# A nanobody against ribosomal protein bS6

The target is the bacterial small ribosomal subunit protein bS6.

Target sequence: MKMRKYEMMVIFRPELSDEELDAQENLLKESVESKGGKWIETVKWGKRKFAYPIMKLTEGYYYIYYFYLPGSEVLNLKNEIKLNDKILRFMIVRKEEKRSVQ

Starting nanobody, numbered sequentially along the chain: QVQLQESGGGLVQAGDSLRLSCTTSGSTLSINFMGWFRQAPGEEREFGASISDDGDTNYADSVKGRFTISRDNAKNTVYLQMNSLKAEDTAVYYCAALDVELGPGLRATRYWGQGTQVTVSS

Predicted structure:
Amino acid sequence: MKMRKYEMMVIFRPELSDEELDAQENLLKESVESKGGKWIETVKWGKRKFAYPIMKLTEGYYYIYYFYLPGSEVLNLKNEIKLNDKILRFMIVRKEEKRSVQ
Amino acid sequence: QVQLQESGGGLVQAGDSLRLSCTTSGSTLSINFMGWFRQAPGEEREFGASISDDGDTNYADSVKGRFTISRDNAKNTVYLQMNSLKAEDTAVYYCAALDVELGPGLRATRYWGQGTQVTVSS
Repeated sequence: MKMRKYEMMVIFRPELSDEELDAQENLLKESVESKGGKWIETVKWGKRKFAYPIMKLTEGYYYIYYFYLPGSEVLNLKNEIKLNDKILRFMIVRKEEKRSVQ
Repeated sequence: QVQLQESGGGLVQAGDSLRLSCTTSGSTLSINFMGWFRQAPGEEREFGASISDDGDTNYADSVKGRFTISRDNAKNTVYLQMNSLKAEDTAVYYCAALDVELGPGLRATRYWGQGTQVTVSS
């Protein structure tokens, strides 16, 4: 299967503890890997107030994740994330790969 | 268009301290997050530290306790105080900015500086 590199930004509810945020990362990692993907990196950008409320919340935790995933599985991953009530917003963007030769 | 300019890199001895600065400039743009990443020779770029416009900070385990990120919003500048430097801290250090727009969807724009070399000799 063709693997692609993805960048996924996730905004979590503000009331999550550090332990709950770690658990959410592990769930996402397990979902990616169960679909034949490979987790690369987690970037914690931190907690930030929103310019306007989202679902009556004024802030959230911002994470960016990097992983490989078969392109055919992206919709399945998105559908799982949509069911996660700890996630306020998310975005998945395909990243261009550098040429691997020369 | 946001532009980032790093400064403060150089050659130091193991155990020394060094302070990096990153100044933002450009049009009237709100920056949600600033951060420092680093890339050692032959390695992939890795996260080091981040700070929100509210002052919330996060660190990679490899630098926690030794590096401190801080921000001066009046000067549009973010700093990375690096203490107890080790040879493995040798890398090009990149300033990064993340501007996030939350509407019906989500839009994120990332900005990168040109990088500043930090070399730590034993």

All structures and binding outcomes here are predictions from a modeled interface, not measurements.

## The surface around target Trp45 and Tyr62

Under Phe33Val/Gly103Leu, predicted affinity moves sharply downward. In the starting design, CDR1's Phe33 rests against target Trp45, Gly46, Arg48 and Tyr62, while CDR3's Gly103 grazes target Arg89. Losing the ring or crowding the loop could each be responsible, but the mutant has no reliable pose to tell them apart.

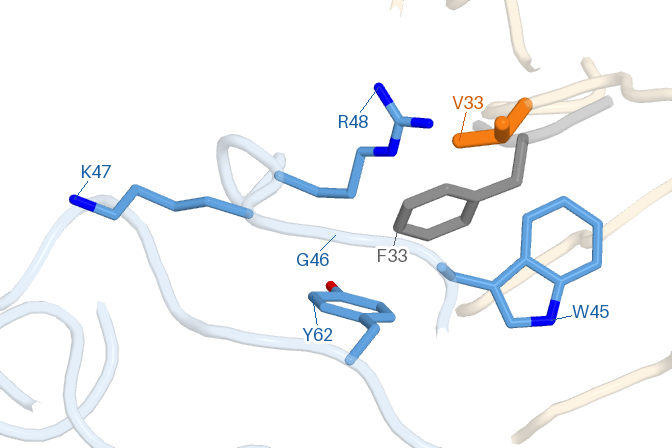
Phe33Val beside target Trp45, Arg48 and Tyr62, with the old side chain gray, the new one orange and target residues blue. In every panel, a dashed line is a polar contact in that particular model; the description keeps to bonds found in a majority of the models.

Two changes are made to CDR3, Leu98Phe/Leu106Thr, and the predicted outcome is a decline. Leu98 lies against target Trp45 and Ile64, and Leu106 against target Met9, Phe90 and Met91. Extra bulk at the first site or polarity at the second may spoil this hydrophobic fit, though the mutant's placement is uncertain.

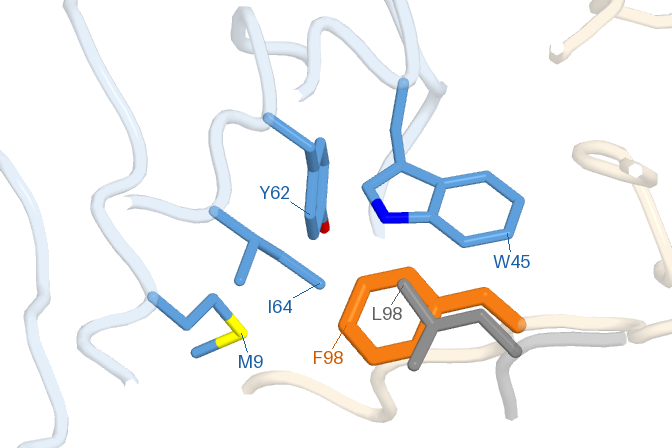
Leu98Phe near target Met9, Trp45, Tyr62 and Ile64.

Under Ala96Arg, the modeled interface becomes much weaker. Ala96, at the base of CDR3, only brushes target Trp45. No dependable pose emerges, but a long, charged side chain plausibly lacks room there.

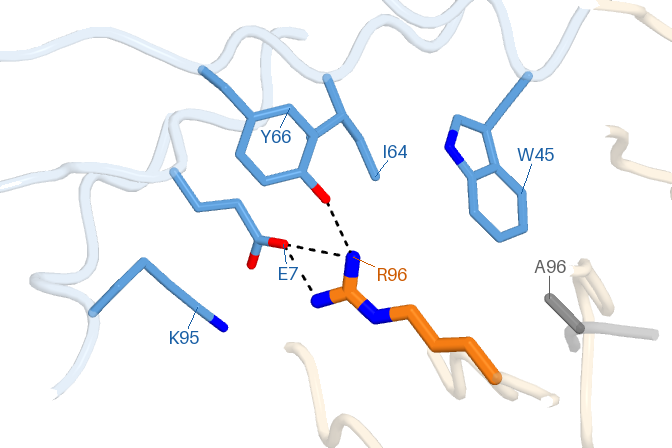
Ala96Arg near target Glu7, Trp45, Ile64 and Tyr66.

Incorporating Leu102His leaves predicted affinity about the same. In CDR3, Leu102 touches target Ile11, Phe50 and Ile54. Histidine instead packs against and hydrogen-bonds to target Tyr62, and makes a backbone hydrogen bond with target Tyr52. Binder Leu106 also reaches target Ile11, and binder Arg110 reaches target Tyr66. The gains seem to offset the lost packing, and the mutation is not kept.

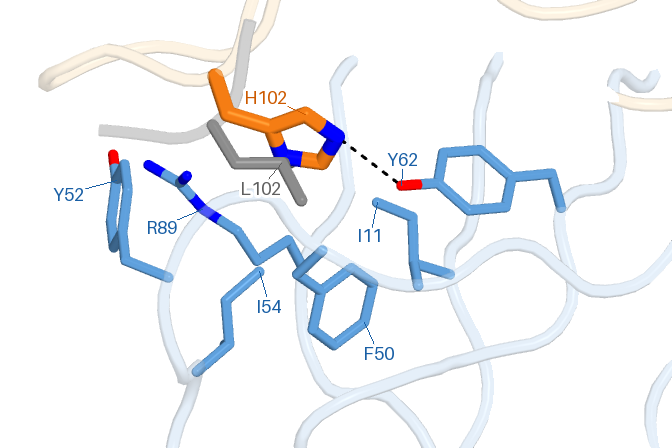
Leu102His among target Ile11, Phe50, Tyr52, Ile54 and Tyr62.

Once Phe33His/Leu98Val is in the sequence, expected affinity is lower. Both original residues lean on target Trp45, and a more polar ring and a shorter aliphatic side chain may cover it less well. Without a trustworthy pose this is conjecture, and the starting design remains the incumbent.

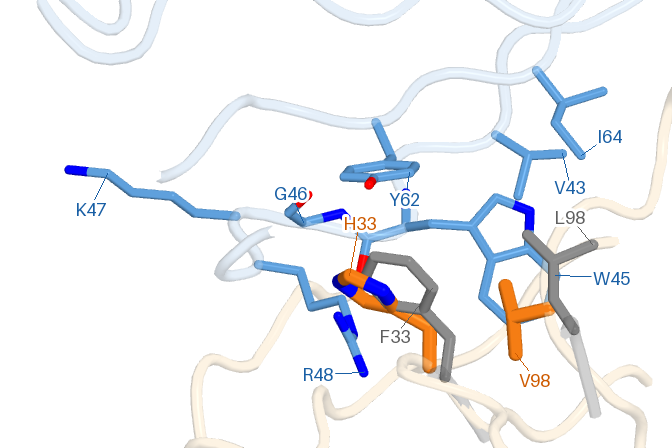
Phe33His/Leu98Val laid onto the earlier design's pose, near target Trp45, Arg48, Tyr62 and Ile64.

## Target Lys47 to Lys49 and the neighboring surface

The Asn32Ser/Asp56Gly mutant is predicted to outperform the incumbent, and replaces it. In CDR1, Asn32 simply rests on target Arg48, whereas serine also hydrogen-bonds to it. In CDR2, Gly56 gives up the aspartate's hydrogen bond to the backbone of target Lys47, and binder Arg110 loses its salt bridge to target Glu7. The serine's bond may outweigh these losses, but neither mutation is tested alone.

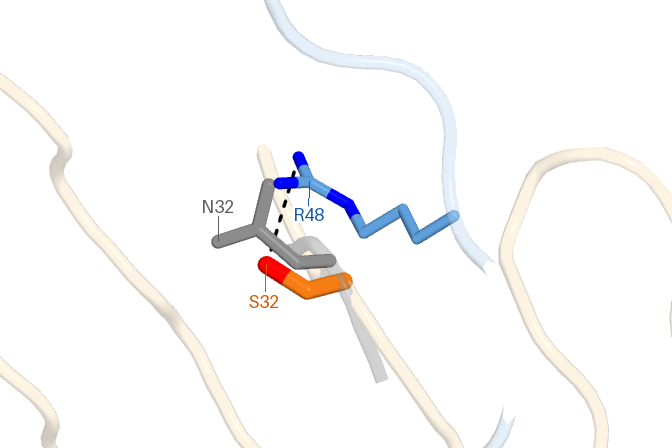
Asn32Ser beside target Arg48.

Under Asp54Asn/Leu98Val, computed affinity falls steeply. CDR2's Asp54 hydrogen-bonds to the backbone of target Lys49. Asparagine removes a negative charge beside a basic stretch, while valine shortens the reach toward target Trp45 and Ile64. Either could matter, and the model finds no convincing pose.

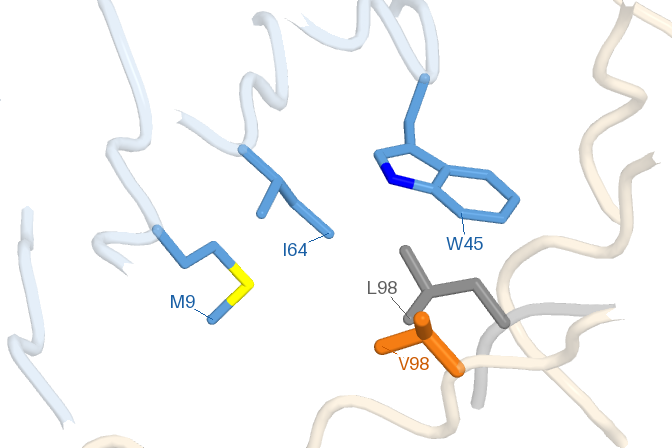
Leu98Val near target Met9, Trp45 and Ile64.

The binder next receives Ser32Asn/Gly35Ala, and predicted binding declines. Restoring asparagine keeps the packing on target Arg48 but drops the hydrogen bond. CDR1's Ala35 sits against target Trp45, which glycine only skimmed. Binder Arg110 regains its salt bridge to target Glu7, while binder Gly103 loses a backbone hydrogen bond to target Arg89. The result fits a preference for Ser32, though Ala35 may contribute.

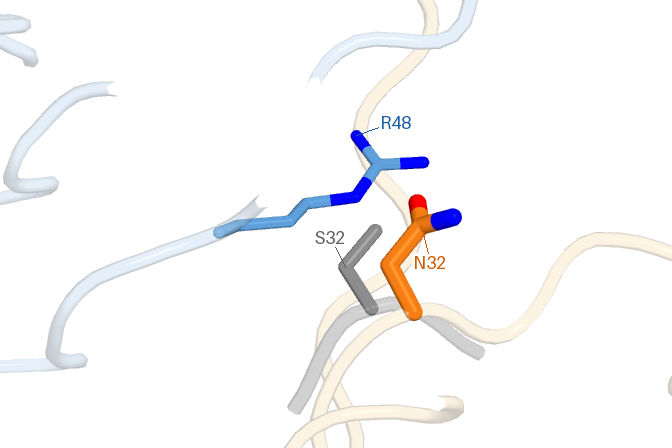
Ser32Asn beside target Arg48.

With Ser32Phe/Asp54Arg, the modeled interface is far weaker. Phenylalanine cannot repeat serine's hydrogen bond to target Arg48, and arginine replaces the acid at target Lys49 with a positive charge. Crowding and repulsion are both plausible, with no reliable pose to check them against.

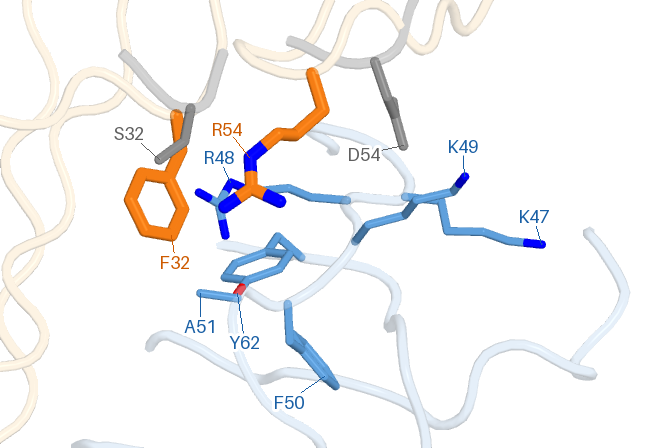
Ser32Phe/Asp54Arg near target Lys47, Arg48, Lys49 and Phe50.

Incorporating Ser50Tyr greatly reduces predicted affinity. CDR2's Ser50 sits against target Trp45 and hydrogen-bonds to its backbone. The mutant cannot be placed with confidence, but so close an approach probably leaves no space for a ring.

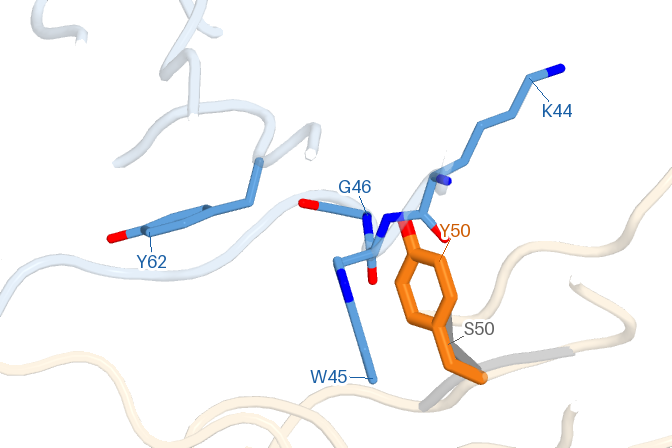
Ser50Tyr laid onto the earlier design's pose, near target Lys44, Trp45, Gly46 and Tyr62.

Once Asp54Asn/Leu98Glu is present, expected affinity is lower. Asn54 loses the hydrogen bond to target Lys49 and only grazes that region. Glu98 still touches target Trp45, but leaves target Ile64 and brings its charge near target Glu7, which likely repels it. These contacts do not explain why the drop is smaller than with Asp54Asn/Leu98Val.

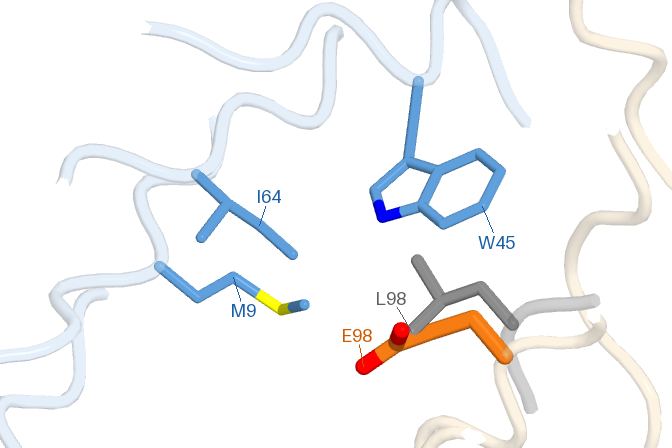
Leu98Glu near target Met9, Trp45 and Ile64.

## CDR3 and the loops that flank it

The Pro104Ala mutant's predicted binding parallels the incumbent's. Neither side chain makes lasting contact with the target from this CDR3 position. Binder Gly103 loses its backbone hydrogen bond to target Arg89, apparently at little cost, and the proline stays.

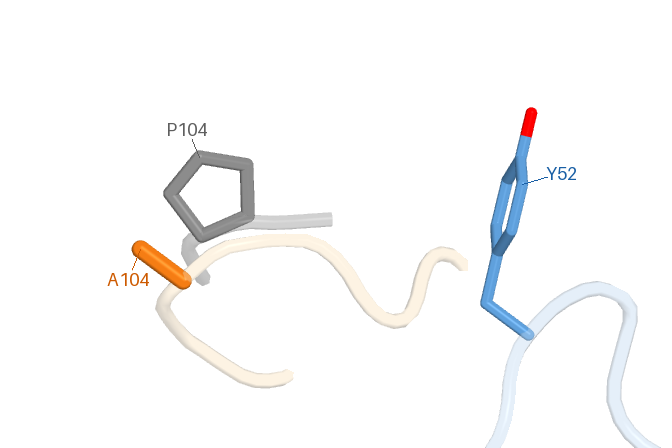
Pro104Ala near target Tyr52.

Under Ser52Trp/Arg110Asn, predicted affinity moves downward. CDR2's Ser52 barely meets target Lys47, whereas tryptophan bonds to its backbone and spreads over target Lys47, Arg48 and Lys49. CDR3's Asn110 hydrogen-bonds to target Trp45, replacing arginine's packing on target Trp45 and Tyr66 and its hydrogen bond to the latter.

Meanwhile, binder Ser32 stops packing on target Arg48, binder Phe33 leaves target Gly46, and binder Asp54 loses its bond to target Lys49. The tryptophan may gain contacts by displacing its neighbors, although the asparagine could share the blame.

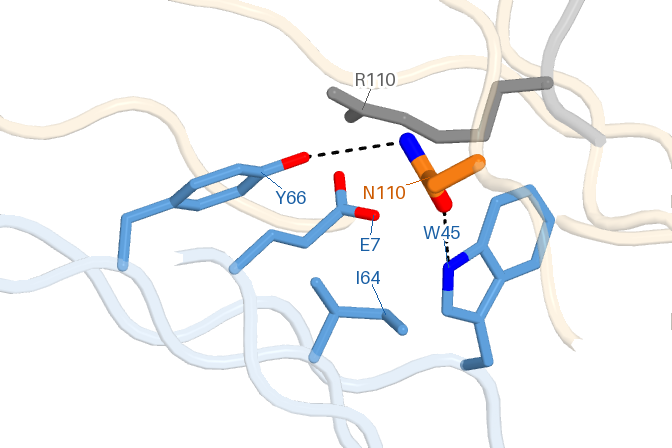
Arg110Asn near target Glu7, Trp45, Ile64 and Tyr66.

The changes Phe33Tyr/Asp54Trp bring a large predicted decline. Tyrosine adds a hydroxyl to the ring nestled among target Trp45, Arg48 and Tyr62, and tryptophan replaces the small acid bonded to target Lys49. With the pose unresolved, the loss cannot be assigned to either.

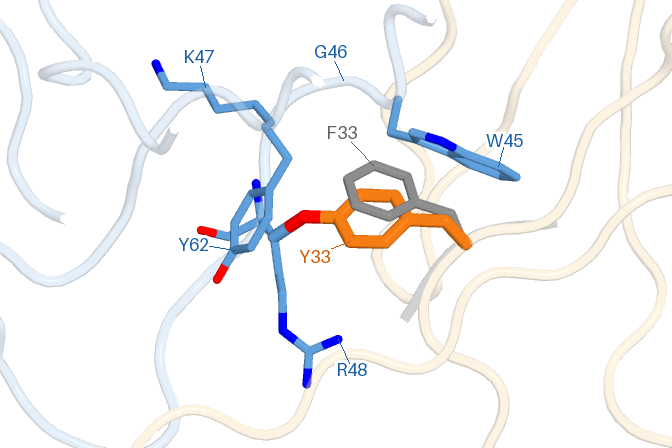
Phe33Tyr near target Trp45, Gly46, Arg48 and Tyr62.

Under Leu106Ile, the modeled interface becomes stronger. Isoleucine keeps leucine's contacts with target Met9, Phe90 and Met91, and adds packing against target Arg89. Branching nearer the backbone seems to suit this patch better at no change in size. This mutant becomes the incumbent.

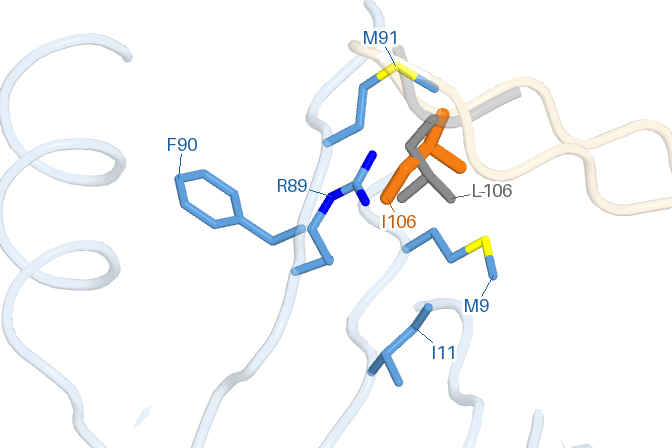
Leu106Ile among target Met9, Arg89, Phe90 and Met91.

Incorporating Val100Leu sharply reduces computed affinity. Both side chains touch target Met9 and Tyr62 from CDR3, but with leucine, binder Ser32 loses its hydrogen bond to target Arg48 and binder Leu102 leaves target Phe50. The extra carbon probably pushes neighboring contacts out of place.

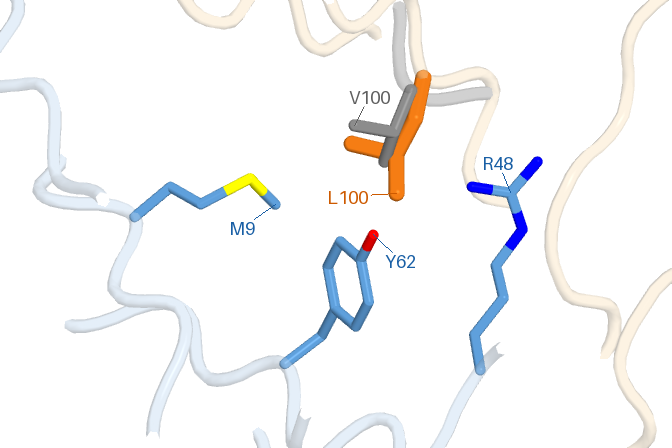
Val100Leu near target Met9, Arg48 and Tyr62.

Once Leu102Val is in the sequence, predicted affinity is lower. Leucine here touches target Ile11 and Phe50. Valine keeps the first, loses the second and meets target Ile54 and Tyr62, while binder Ile106 also reaches Ile11. Histidine gave up Phe50 without penalty, so the shorter valine may suffer because it offers no hydrogen bonds in exchange.

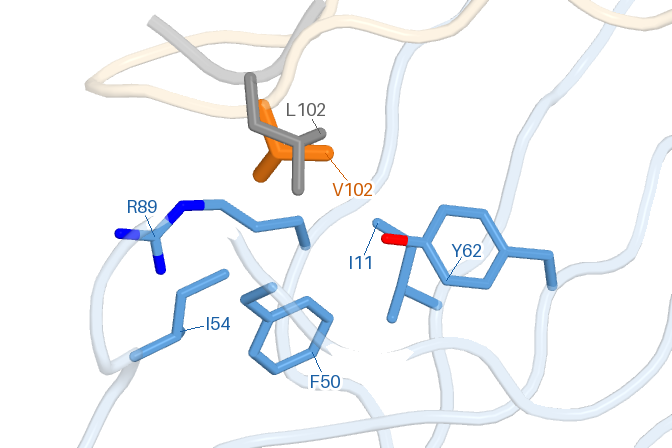
Leu102Val among target Ile11, Phe50, Ile54 and Tyr62.

The Leu29Ser/Arg110Ile mutant is predicted to outperform the incumbent by a wide margin, and is kept. CDR1 position 29 has no persistent target contact in either form. Ile110 trades arginine's contacts with target Tyr66 for packing across target Val43, Trp45 and Ile64. In the binder's framework, Arg45 and Lys64 gain salt bridges to target Glu41 and Asp18 respectively, and Trp112 meets target Val43. A compact hydrophobe at 110 plausibly lets the framework settle closer, though an indirect effect of Ser29 cannot be excluded.

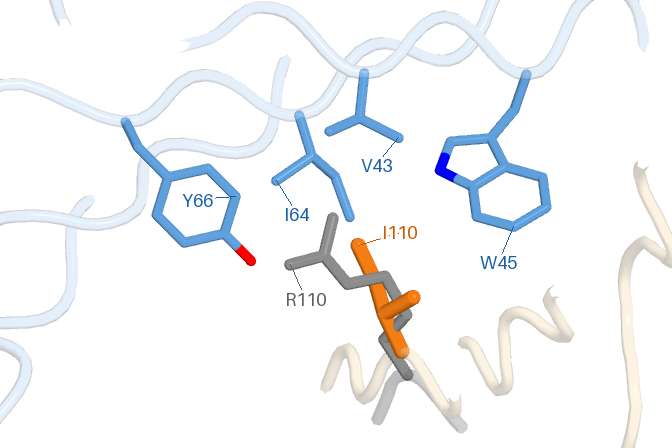
Arg110Ile near target Val43, Trp45, Ile64 and Tyr66.

## What the target asks of a binder

The best design carries Leu29Ser/Asn32Ser/Asp56Gly/Leu106Ile/Arg110Ile. It is predicted to bind far better than the start, with a confidently modeled interface.

Final sequence: QVQLQESGGGLVQAGDSLRLSCTTSGSTSSISFMGWFRQAPGEEREFGASISDDGGTNYADSVKGRFTISRDNAKNTVYLQMNSLKAEDTAVYYCAALDVELGPGIRATIYWGQGTQVTVSS

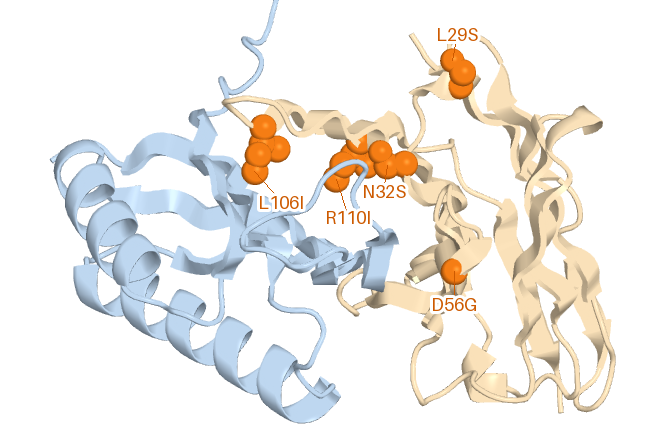
The final complex, with the target pale blue, the binder pale orange and side chains that differ from the start as orange spheres.

The predictions favor close hydrophobic packing around target Trp45, supplied by binder Phe33, Phe37, Leu98 and Ile110, with small residues at binder positions 50 and 96. Along CDR3, they favor valine at 100 against target Met9 and Tyr62, and isoleucine at 106 against target Met9 and Arg89 to Met91. Binder position 102 accepts leucine or a hydrogen-bonding histidine, and 104 tolerates alanine.

The basic stretch from target Lys47 to Lys49 appears to suit small polar and acidic partners: binder Ser32, Asp54 and Asp53, which forms a salt bridge with target Arg48. The framework salt bridges add peripheral contacts, although binder Asp61 remains near the like-charged target Asp18.

The predictions argue against added bulk at binder positions 50, 96 and 100, and against valine at 102. Every mutant that replaces binder Phe33, Asp54 or Leu98 also fares worse, but always with a second mutation present, so the case for preserving each is less certain.